# A nanobody against RecX, swap by swap

A methionine sits at the heart of this site, offering its flexible, greasy side chain from a helix it shares with a phenylalanine and two tyrosines. The target is the regulatory protein RecX from Actinomycetota, and the binder is a 115-residue nanobody. All structures and binding effects here come from computation, and none has been observed experimentally.

Target sequence: MLTHLKARGVEDQVANATIFRLQEAGLVNDLEFAKAWTESRHNHKKISKRVIATELRQKGVEQEQILEALETIDDGAEYQSAFSLAMKKYATMSRLESDVQIRRIQSLLQRKGFAFPVITQVIRDLGIGTEFND

Starting nanobody: QVQLVESGGALVQPGGSLRLSCAASGFTISDKLVRWYRQAPGKEREWVAGMSTTRGTISYEDSVKGRFTISRDDARNTVYLQMNSLKPEDTAVYYCNVGRGREYWGQGTQVTVSS

Predicted starting complex, target first:
């Protein structure tokens, strides 16, 4: 079992390094490595499928195995990850003006590799800088 | 006459469960961001859970994920927070927040987790 779901940040870095070392030593095949890497990167760091694919390619995984590993992340799961990151970030910025809030959320989600339509919809779902009439 | 009223806070033993309610009047919650916050004595208020305005997407603070469940009943104009596996560190006043741009806050309901 390659998955280690313990504490935060430090455990993630150790888990990622362990997964990579196992692949280098030939203890897991490339598909097993790709699935473990994908789960770790998306579930903890909320990194988009696009960036995960780039990371796997850089580590020498063939495209067919990359695509199979990424099948575990559907569009809904990817949106959920973008939204969770944005909501957490938004909660720390209550005293900032809405244009600053939007820019910082956009920058965060862009660094994680989310596409512009996803980012736009997340900001709309948070309601930043909008008013309502009731 | 806009009002949010939280209820359901209580004293409970570790491992117990509580269900908080937040009833809105004077406005509708159906198209608004709904959130729960909490504030422990001597600490800053912190976000706990939120539900999006349009897609119903839900997110939780890491320390409560898997234990707390946010929900809403638009027909009853009410937000809920189901809290399971409660720990002493969950002790706080819990606040409901509903809004889109402009936000409304409830008065808070006290949750105490103690043996």
């Amino acid at each position: 079992m390659l998955t280690h779901l313990k504490a935060r940040g430090v455990e993630d870095q150790v888990a990622n390094a362990t997964i990579f070392r196992l692949q280098e030593a030939g203890l897991v095949n490339d598909l097993e490595f790709a699935k473990a890497w994908t789960e770790s990167r998306h579930n903890h760091k909320k990194i988009s499928k696009r960036v995960i694919a780039t990371e796997l390619r850089q580590k020498g995984v063939e495209q067919e195995q990359i695509l199979e590993a990424l099948e575990t992340i559907d569009d809904g799961a990817e949106y959920q990850s973008a939204f969770s990151l944005a909501m957490k970030k938004y909660a720390t910025m209550s005293r900032l003006e809405s244009d600053v809030q939007i820019r910082r959320i956009q920058s965060l989600l862009q660094r994680k590799g989310f596409a512009f339509p996803v980012i736009t919809q997340v900001i709309r779902d948070l309601g930043i800088g909008t008013e309502f009439n009731d | 006459q806009v009002q949010l009223v939280e209820s359901g806070g209580a004293l409970v033993q570790p491992g117990g469960s509580l269900r908080l309610s937040c009833a809105a009047s004077g406005f509708t919650i159906s198209d608004k961001l709904v959130r729960w916050y909490r504030q422990a004595p001597g600490k800053e208020r912190e976000w706990v859970a939120g539900m999006s305005t349009t897609r119903g997407t839900i997110s939780y603070e890491d320390s409560v994920k898997g234990r707390f469940t946010i929900s809403r009943d638009d027909a009853r104009n009410t937000v809920y927070l189901q809290m399971n596996s409660l720990k002493p560190e969950d002790t706080a006043v819990y606040y409901c927040n509903v809004g889109r741009g402009r936000e409304y806050w409830g008065q808070g309901t006290q949750v105490t987790v103690s043996s």

Numbering runs sequentially along each chain rather than following an antibody scheme. The methionine is target Met87, met by binder Leu33, Trp47 and Ser59. The binder's CDR2 lies along target Tyr79, Gln80, Phe83 and Asp125, while CDR1 and CDR3 reach the target's tail, from Thr130 to Asp134. Every swap is in the binder, and each mutant is compared with the baseline, the best design up to that point.

## 1. Gly101His

With Gly101His, predicted binding goes down, and the baseline stays. Gly101, in CDR3, makes a backbone-to-backbone hydrogen bond with target Thr130, whereas the mutant cannot be placed reliably. Glycine allows close approach and unusual backbone angles, so a histidine may crowd or reshape this contact.

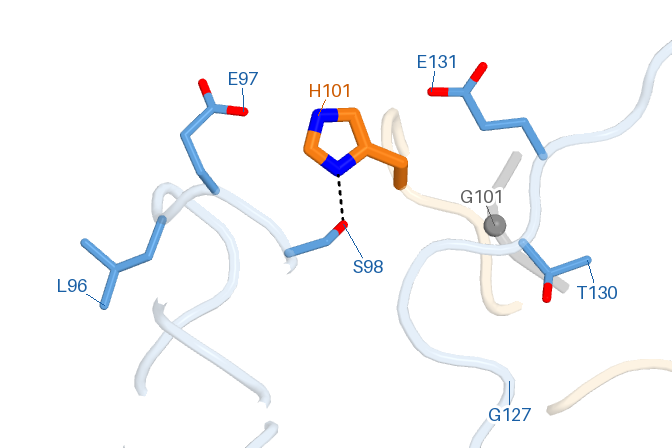
Gly101His near target Gly127, Thr130 and Glu131, with the old side chain gray, the new one orange and target residues blue. These views use one predicted model apiece and draw its polar contacts as dashes; the text follows the consensus of the predictions, so the two can differ.

## 2. Thr28Ser + Leu33Ile + Gly50Ser + Arg55Met

Introduced together, Thr28Ser + Leu33Ile + Gly50Ser + Arg55Met severely compromise the predicted affinity. In the baseline, Leu33 rests against target Met87 and Leu126, and Arg55 lies along Tyr79, Gln121 and Asp125. Thr28 only grazes target Asp134, as Gly50 does Met87. The mutant has no dependable pose. Reshaping two neighbours of the methionine could spoil the fit, but no swap can be singled out.

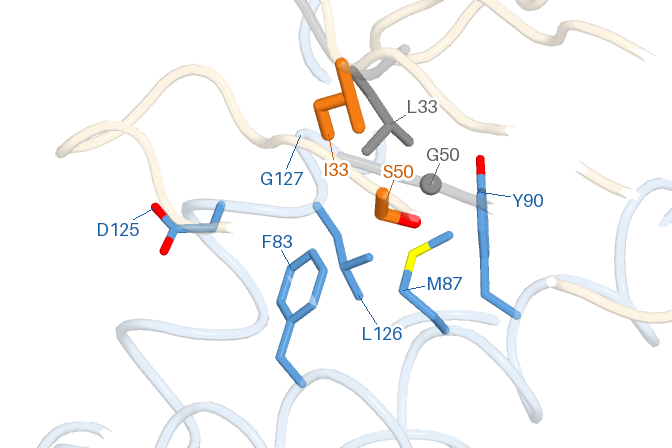
Leu33Ile and Gly50Ser beside target Phe83, Met87 and Leu126.

## 3. Phe27Asp + Ser52Lys + Ser59Phe + Arg100Ser

For Phe27Asp + Ser52Lys + Ser59Phe + Arg100Ser, the computed verdict is a heavy loss. Ser52 normally nestles against target Phe83 and Asp125, while Ser59 touches Phe83 and Met87 and hydrogen-bonds to Ser84. Both may lack room for bulk. The mutant also shortens the arginine lying on target Phe132 and puts an acid where Phe27 meets Asp134. No credible complex emerges to separate these liabilities.

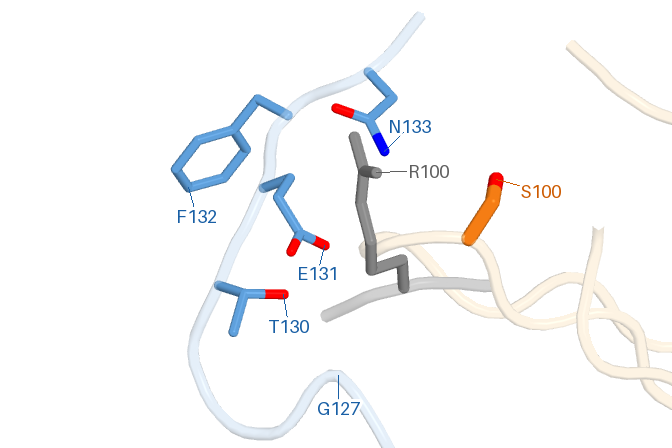
Arg100Ser beside target Gly127, Thr130 and Phe132.

## 4. Ile58Thr

Put simply, Ile58Thr is predicted to make this binder stick less tightly. Ile58, in CDR2, hydrogen-bonds to target Gln80 through its backbone, and the mutant's placement is uncertain. Threonine offers the same backbone, so the contacts do not explain the loss.

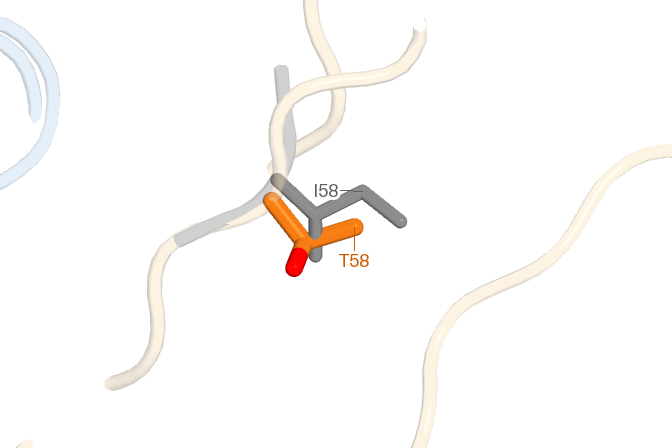
Ile58Thr, with no target residue close enough to be drawn.

## 5. Leu33Glu + Arg35Thr + Thr54Gln + Thr57Asp

The Leu33Glu + Arg35Thr + Thr54Gln + Thr57Asp mutant is likely to bind far less avidly than the baseline. Arg35 has only glancing contact with target Met87 and Tyr90, and Thr54 with Asp125. Leu33, however, covers target Met87 and Leu126, and Thr57 leans on Tyr79 and Phe83. Burying carboxylates against such surfaces costs hydration, a plausible reason why the mutant finds no settled position.

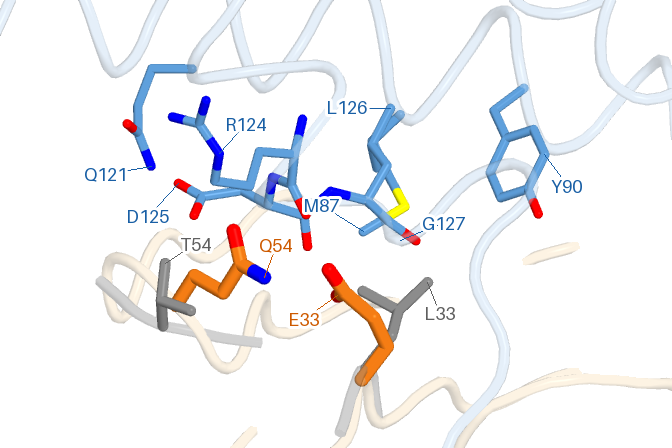
Leu33Glu and Thr54Gln, superposed on the baseline's pose, near target Met87, Asp125 and Leu126.

## 6. Arg55Gly

After Arg55Gly, the binder is predicted to hold on more tightly, and this mutant becomes the baseline. The glycine gives up the arginine's contacts with target Tyr79, Gln121 and Asp125 and makes no lasting ones itself. Elsewhere, binder Arg35 settles against target Tyr90, and binder Arg100 gains a hydrogen bond to target Thr130. My inference is that glycine eases the CDR2 turn or lets the nanobody seat better. A side chain that touches the target is not necessarily helping.

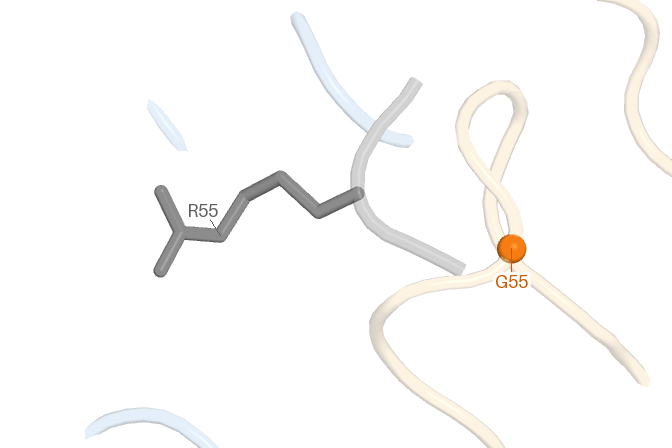
Arg55Gly, with the old binder superposed on the new pose and no target residue near enough to draw.

## 7. Asp31Gly + Ile58Thr + Gly99Val

With Asp31Gly + Ile58Thr + Gly99Val, predicted binding goes up, and all three are carried forward. Neither Asp31 nor Gly99 had a persistent contact; now Gly31 brushes target Phe132, and Val99 brushes Tyr90. Thr58 keeps the backbone bond to target Gln80. Meanwhile binder Phe27, Lys32 and Arg35 ease away from target Asp134, Phe132 and Tyr90, respectively.

Removing an acid near the acidic tail could help, as could a hydrophobic group by Tyr90, but the contacts do not settle it. Ile58Thr lost on its own earlier, so its effect seems to depend on context.

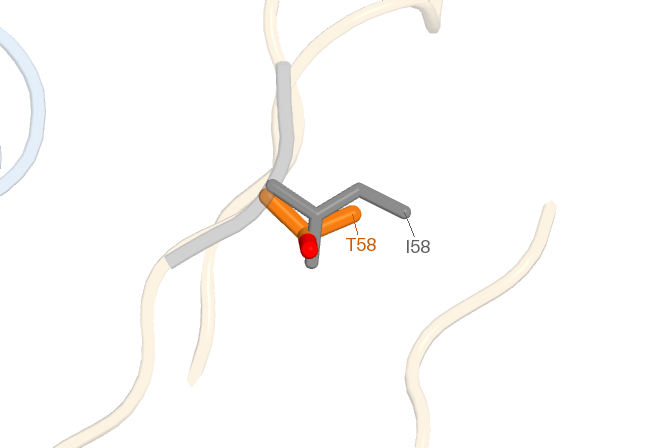
Ile58Thr in this mutant, with no target residue within drawing distance.

## 8. Ser30Arg

Introduced alone, Ser30Arg leaves the predicted affinity about the same and is not kept. Serine and arginine both just skim target Phe132. This CDR1 position probably lies on the rim, where a long side chain can stay in solvent.

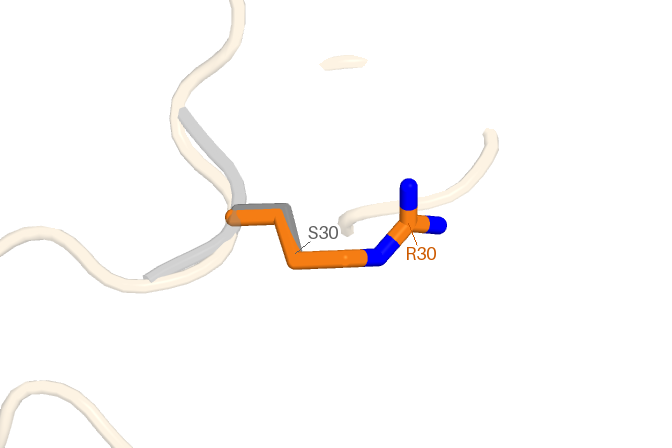
Ser30Arg, with no target residue close enough to appear.

## 9. Leu33Val + Ser52Arg + Arg100Gln

For Leu33Val + Ser52Arg + Arg100Gln, the computed verdict is a large loss. Baseline Leu33 touches target Met87, Tyr90 and Leu126, Ser52 sits against Phe83 and Asp125, and Arg100 both bonds to Thr130 and lies on Phe132. The mutant cannot be docked convincingly. As in mutant 3, a long cation at 52 accompanies loss of Arg100, so crowding and a weakened grip on the tail are both candidates.

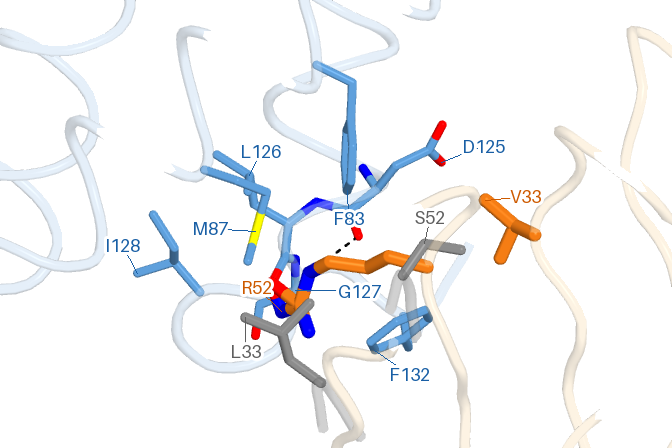
Ser52Arg and Leu33Val among target Phe83, Met87, Asp125 and Leu126.

## 10. Phe27Leu + Gly31Thr + Ser52Pro + Thr58Leu

Phe27Leu + Gly31Thr + Ser52Pro + Thr58Leu should, by prediction, make the binder stick far less tightly. Phe27 and Gly31 only graze the target's tail, and Thr58 holds target Gln80 by its backbone. Ser52 is my suspect, since proline would constrain CDR2 right against target Phe83 and Asp125. With several swaps and no trustworthy pose, that remains a guess.

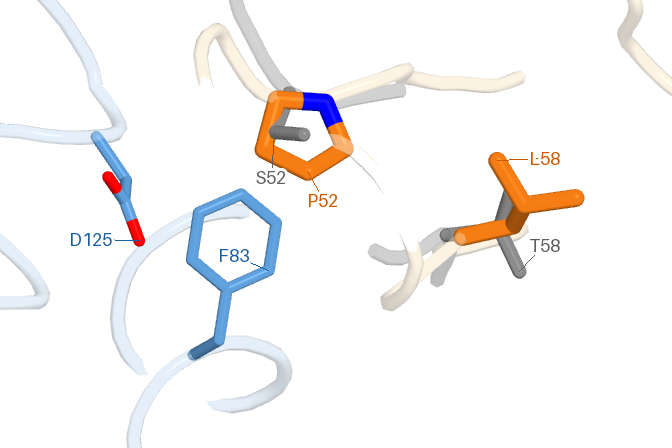
Ser52Pro and Thr58Leu, with target Phe83 and Asp125.

## 11. Gly31Arg + Val34Leu + Thr58Ile

The Gly31Arg + Val34Leu + Thr58Ile mutant is likely to bind about as well as the baseline, which stands. Arg31 makes fuller contact with target Phe132, position 34 still has no stable contact, and Ile58 retains the backbone bond to target Gln80. Binder Gly101 also recovers its backbone bond with target Thr130. These additions bring no net gain, and threonine appears dispensable at 58.

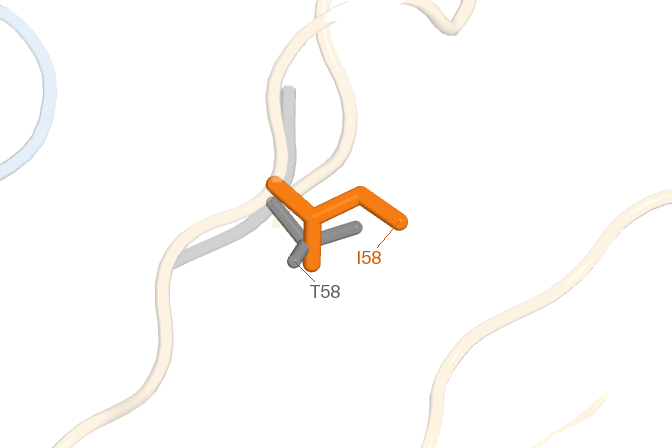
Thr58Ile, with no target residue near enough to be shown.

## 12. Phe27Tyr + Leu33Gln + Ser59Phe

After Phe27Tyr + Leu33Gln + Ser59Phe, the binder is expected to hold on far more loosely, and its position is unresolved. Phe27 is marginal, just reaching target Asp134. The other swaps strike the centre: glutamine brings a polar amide to target Met87 and Leu126, and phenylalanine replaces the hydroxyl that bonds to Ser84 with a large ring. Either could be responsible.

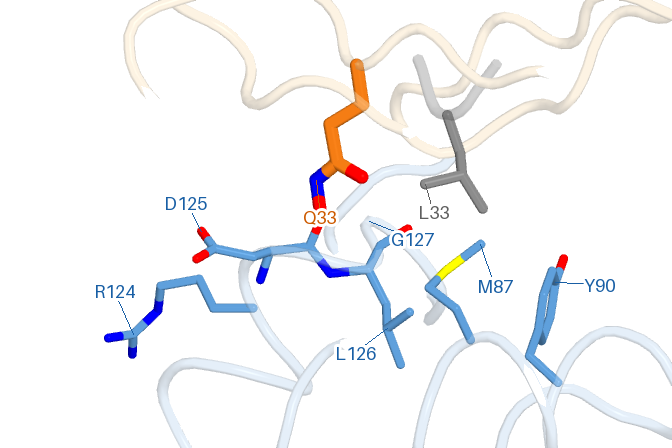
Leu33Gln facing target Met87, Tyr90 and Leu126.

## 13. Thr28Ile + Ser30Arg + Leu33Val + Thr57Arg

With Thr28Ile + Ser30Arg + Leu33Val + Thr57Arg, predicted binding goes up, giving a new baseline. Positions 28 and 30 still only skim target Asp134 and Phe132. Val33 keeps target Met87 and Leu126 but lets go of Tyr90, against which binder Val99 now rests. Arg57 preserves the contacts with target Tyr79 and Phe83 and adds a hydrogen bond to Gln80. Binder Arg35 also reaches target Ala91, and Arg100 bonds to the backbone of target Thr130.

Arginine suits position 57 chemically, with a stem to lay on aromatic rings and a polar tip, though the credit is shared. Valine is evidently tolerable at 33, which shifts suspicion in mutant 9 toward its other swaps.

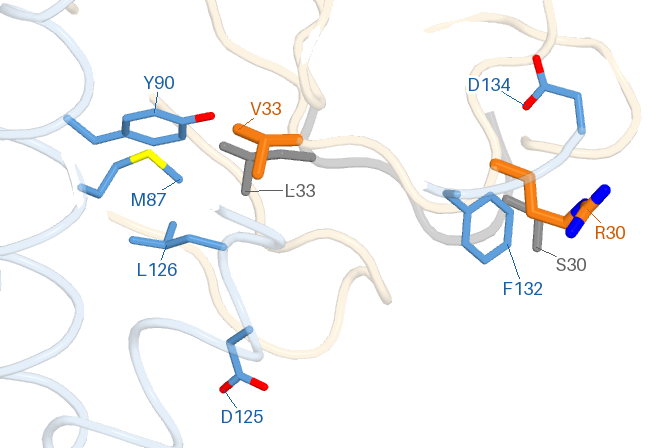
Leu33Val and Ser30Arg, with target Met87, Leu126, Phe132 and Asp134.

## 14. Ile28Arg + Gly31Thr + Gly50Asp

Introduced together, Ile28Arg + Gly31Thr + Gly50Asp sharply reduce the predicted affinity, leaving no reliable complex. The original residues make only light contact, with target Asp134, Phe132 and Met87, respectively. Gly50 may matter for the space it leaves, since aspartate puts bulk and charge beside the methionine. Gly31Thr was also in mutant 10, however, and cannot be excused.

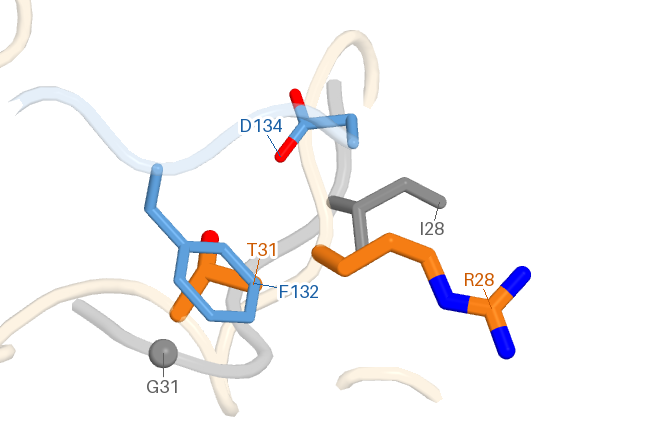
Gly31Thr and Ile28Arg, superposed on the baseline's pose, near target Phe132 and Asp134.

## 15. Arg57Trp

For Arg57Trp, the computed verdict is neutral, and arginine stays. Tryptophan lies across target Tyr79, Gln80 and Phe83 but lacks the hydrogen bond to Gln80. A like-charge approach between binder Lys65 and target Lys46 also disappears. These changes may offset one another, and neither the charge nor that bond seems essential at 57.

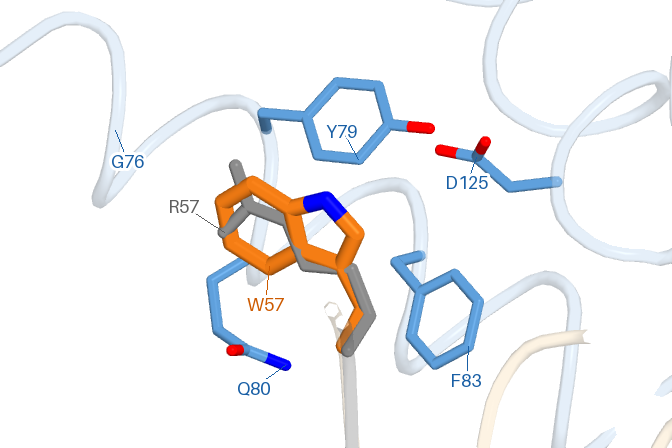
Arg57Trp beside target Tyr79, Gln80 and Phe83.

## 16. Arg57Gly + Val99Asn + Glu103Ser

Put simply, Arg57Gly + Val99Asn + Glu103Ser is predicted to make the binder stick much less tightly. Glycine has no side chain to cover target Tyr79 and Phe83, asparagine is a polar replacement for the valine on Tyr90, and serine may be too short for Glu103's hydrogen bond to target Ser94. The mutant's pose is too uncertain to say which matters most.

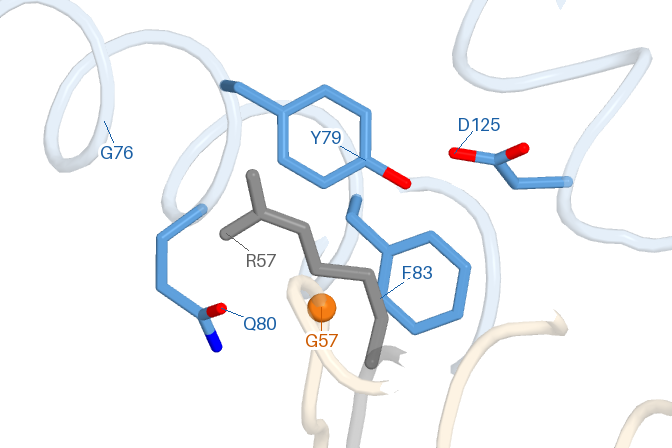
Arg57Gly next to target Tyr79, Gln80 and Phe83.

## 17. Ile28Met + Ser52Pro + Glu103Asn

The Ile28Met + Ser52Pro + Glu103Asn mutant is likely to bind far less avidly than the baseline, and has no well-defined placement. Ile28 hardly reaches target Asp134. Proline again intrudes by target Phe83 and Asp125, and the glutamate bonded to Ser94 is again shortened. Both changes echo earlier losses, but neither is isolated.

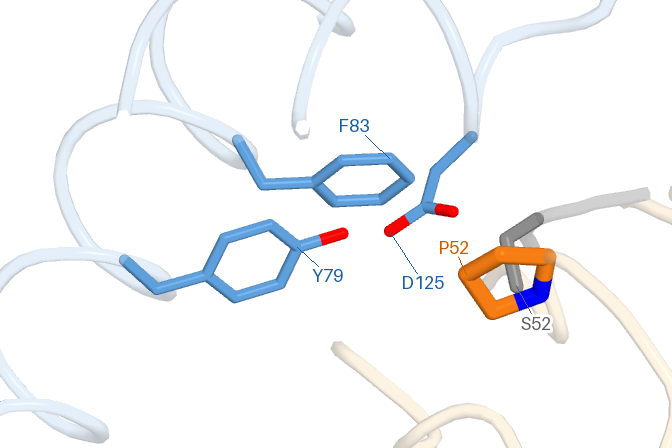
Ser52Pro near target Tyr79, Phe83 and Asp125.

## What RecX wants from a binder

The best design is mutant 13, with a confidently modelled interface and predicted binding far better than the start. It carries Thr28Ile + Ser30Arg + Asp31Gly + Leu33Val + Arg55Gly + Thr57Arg + Ile58Thr + Gly99Val.

Final nanobody: QVQLVESGGALVQPGGSLRLSCAASGFIIRGKVVRWYRQAPGKEREWVAGMSTTGGRTSYEDSVKGRFTISRDDARNTVYLQMNSLKPEDTAVYYCNVVRGREYWGQGTQVTVSS

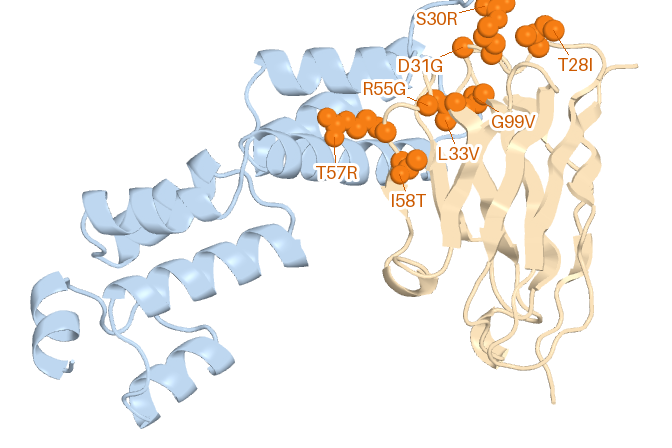
The final complex, with the target pale blue, the binder pale orange and side chains that differ from the start as orange spheres.

At the centre, the predictions favor nonpolar cover for target Met87, Tyr90, Ala91 and Leu126, supplied by binder Val33, Trp47 and Val99, with Arg35 and Tyr37 alongside. In CDR2, they favor small serines at 52 and 59 against target Phe83, and arginine or tryptophan at 57 over Tyr79 and Phe83. Glycine at 55 is the only gain traced to a single swap.

Polar contacts surround this core in the model. Binder Thr53 bonds to the backbone of target Asp125, the backbone at 58 to Gln80, and Ser59 to Ser84. Binder Glu103 bonds to target Ser94, Lys32 forms a salt bridge with Asp134, and Arg100 grips Thr130 and Phe132. Rim positions 30 and 31 accept arginine without predicted benefit.

The predictions argue against histidine at 101 and, less firmly because these swaps came in groups, against polar residues at 33, side chains at 50, bulk or proline at 52, phenylalanine at 59, glycine or aspartate at 57, and shortening Arg100 or Glu103.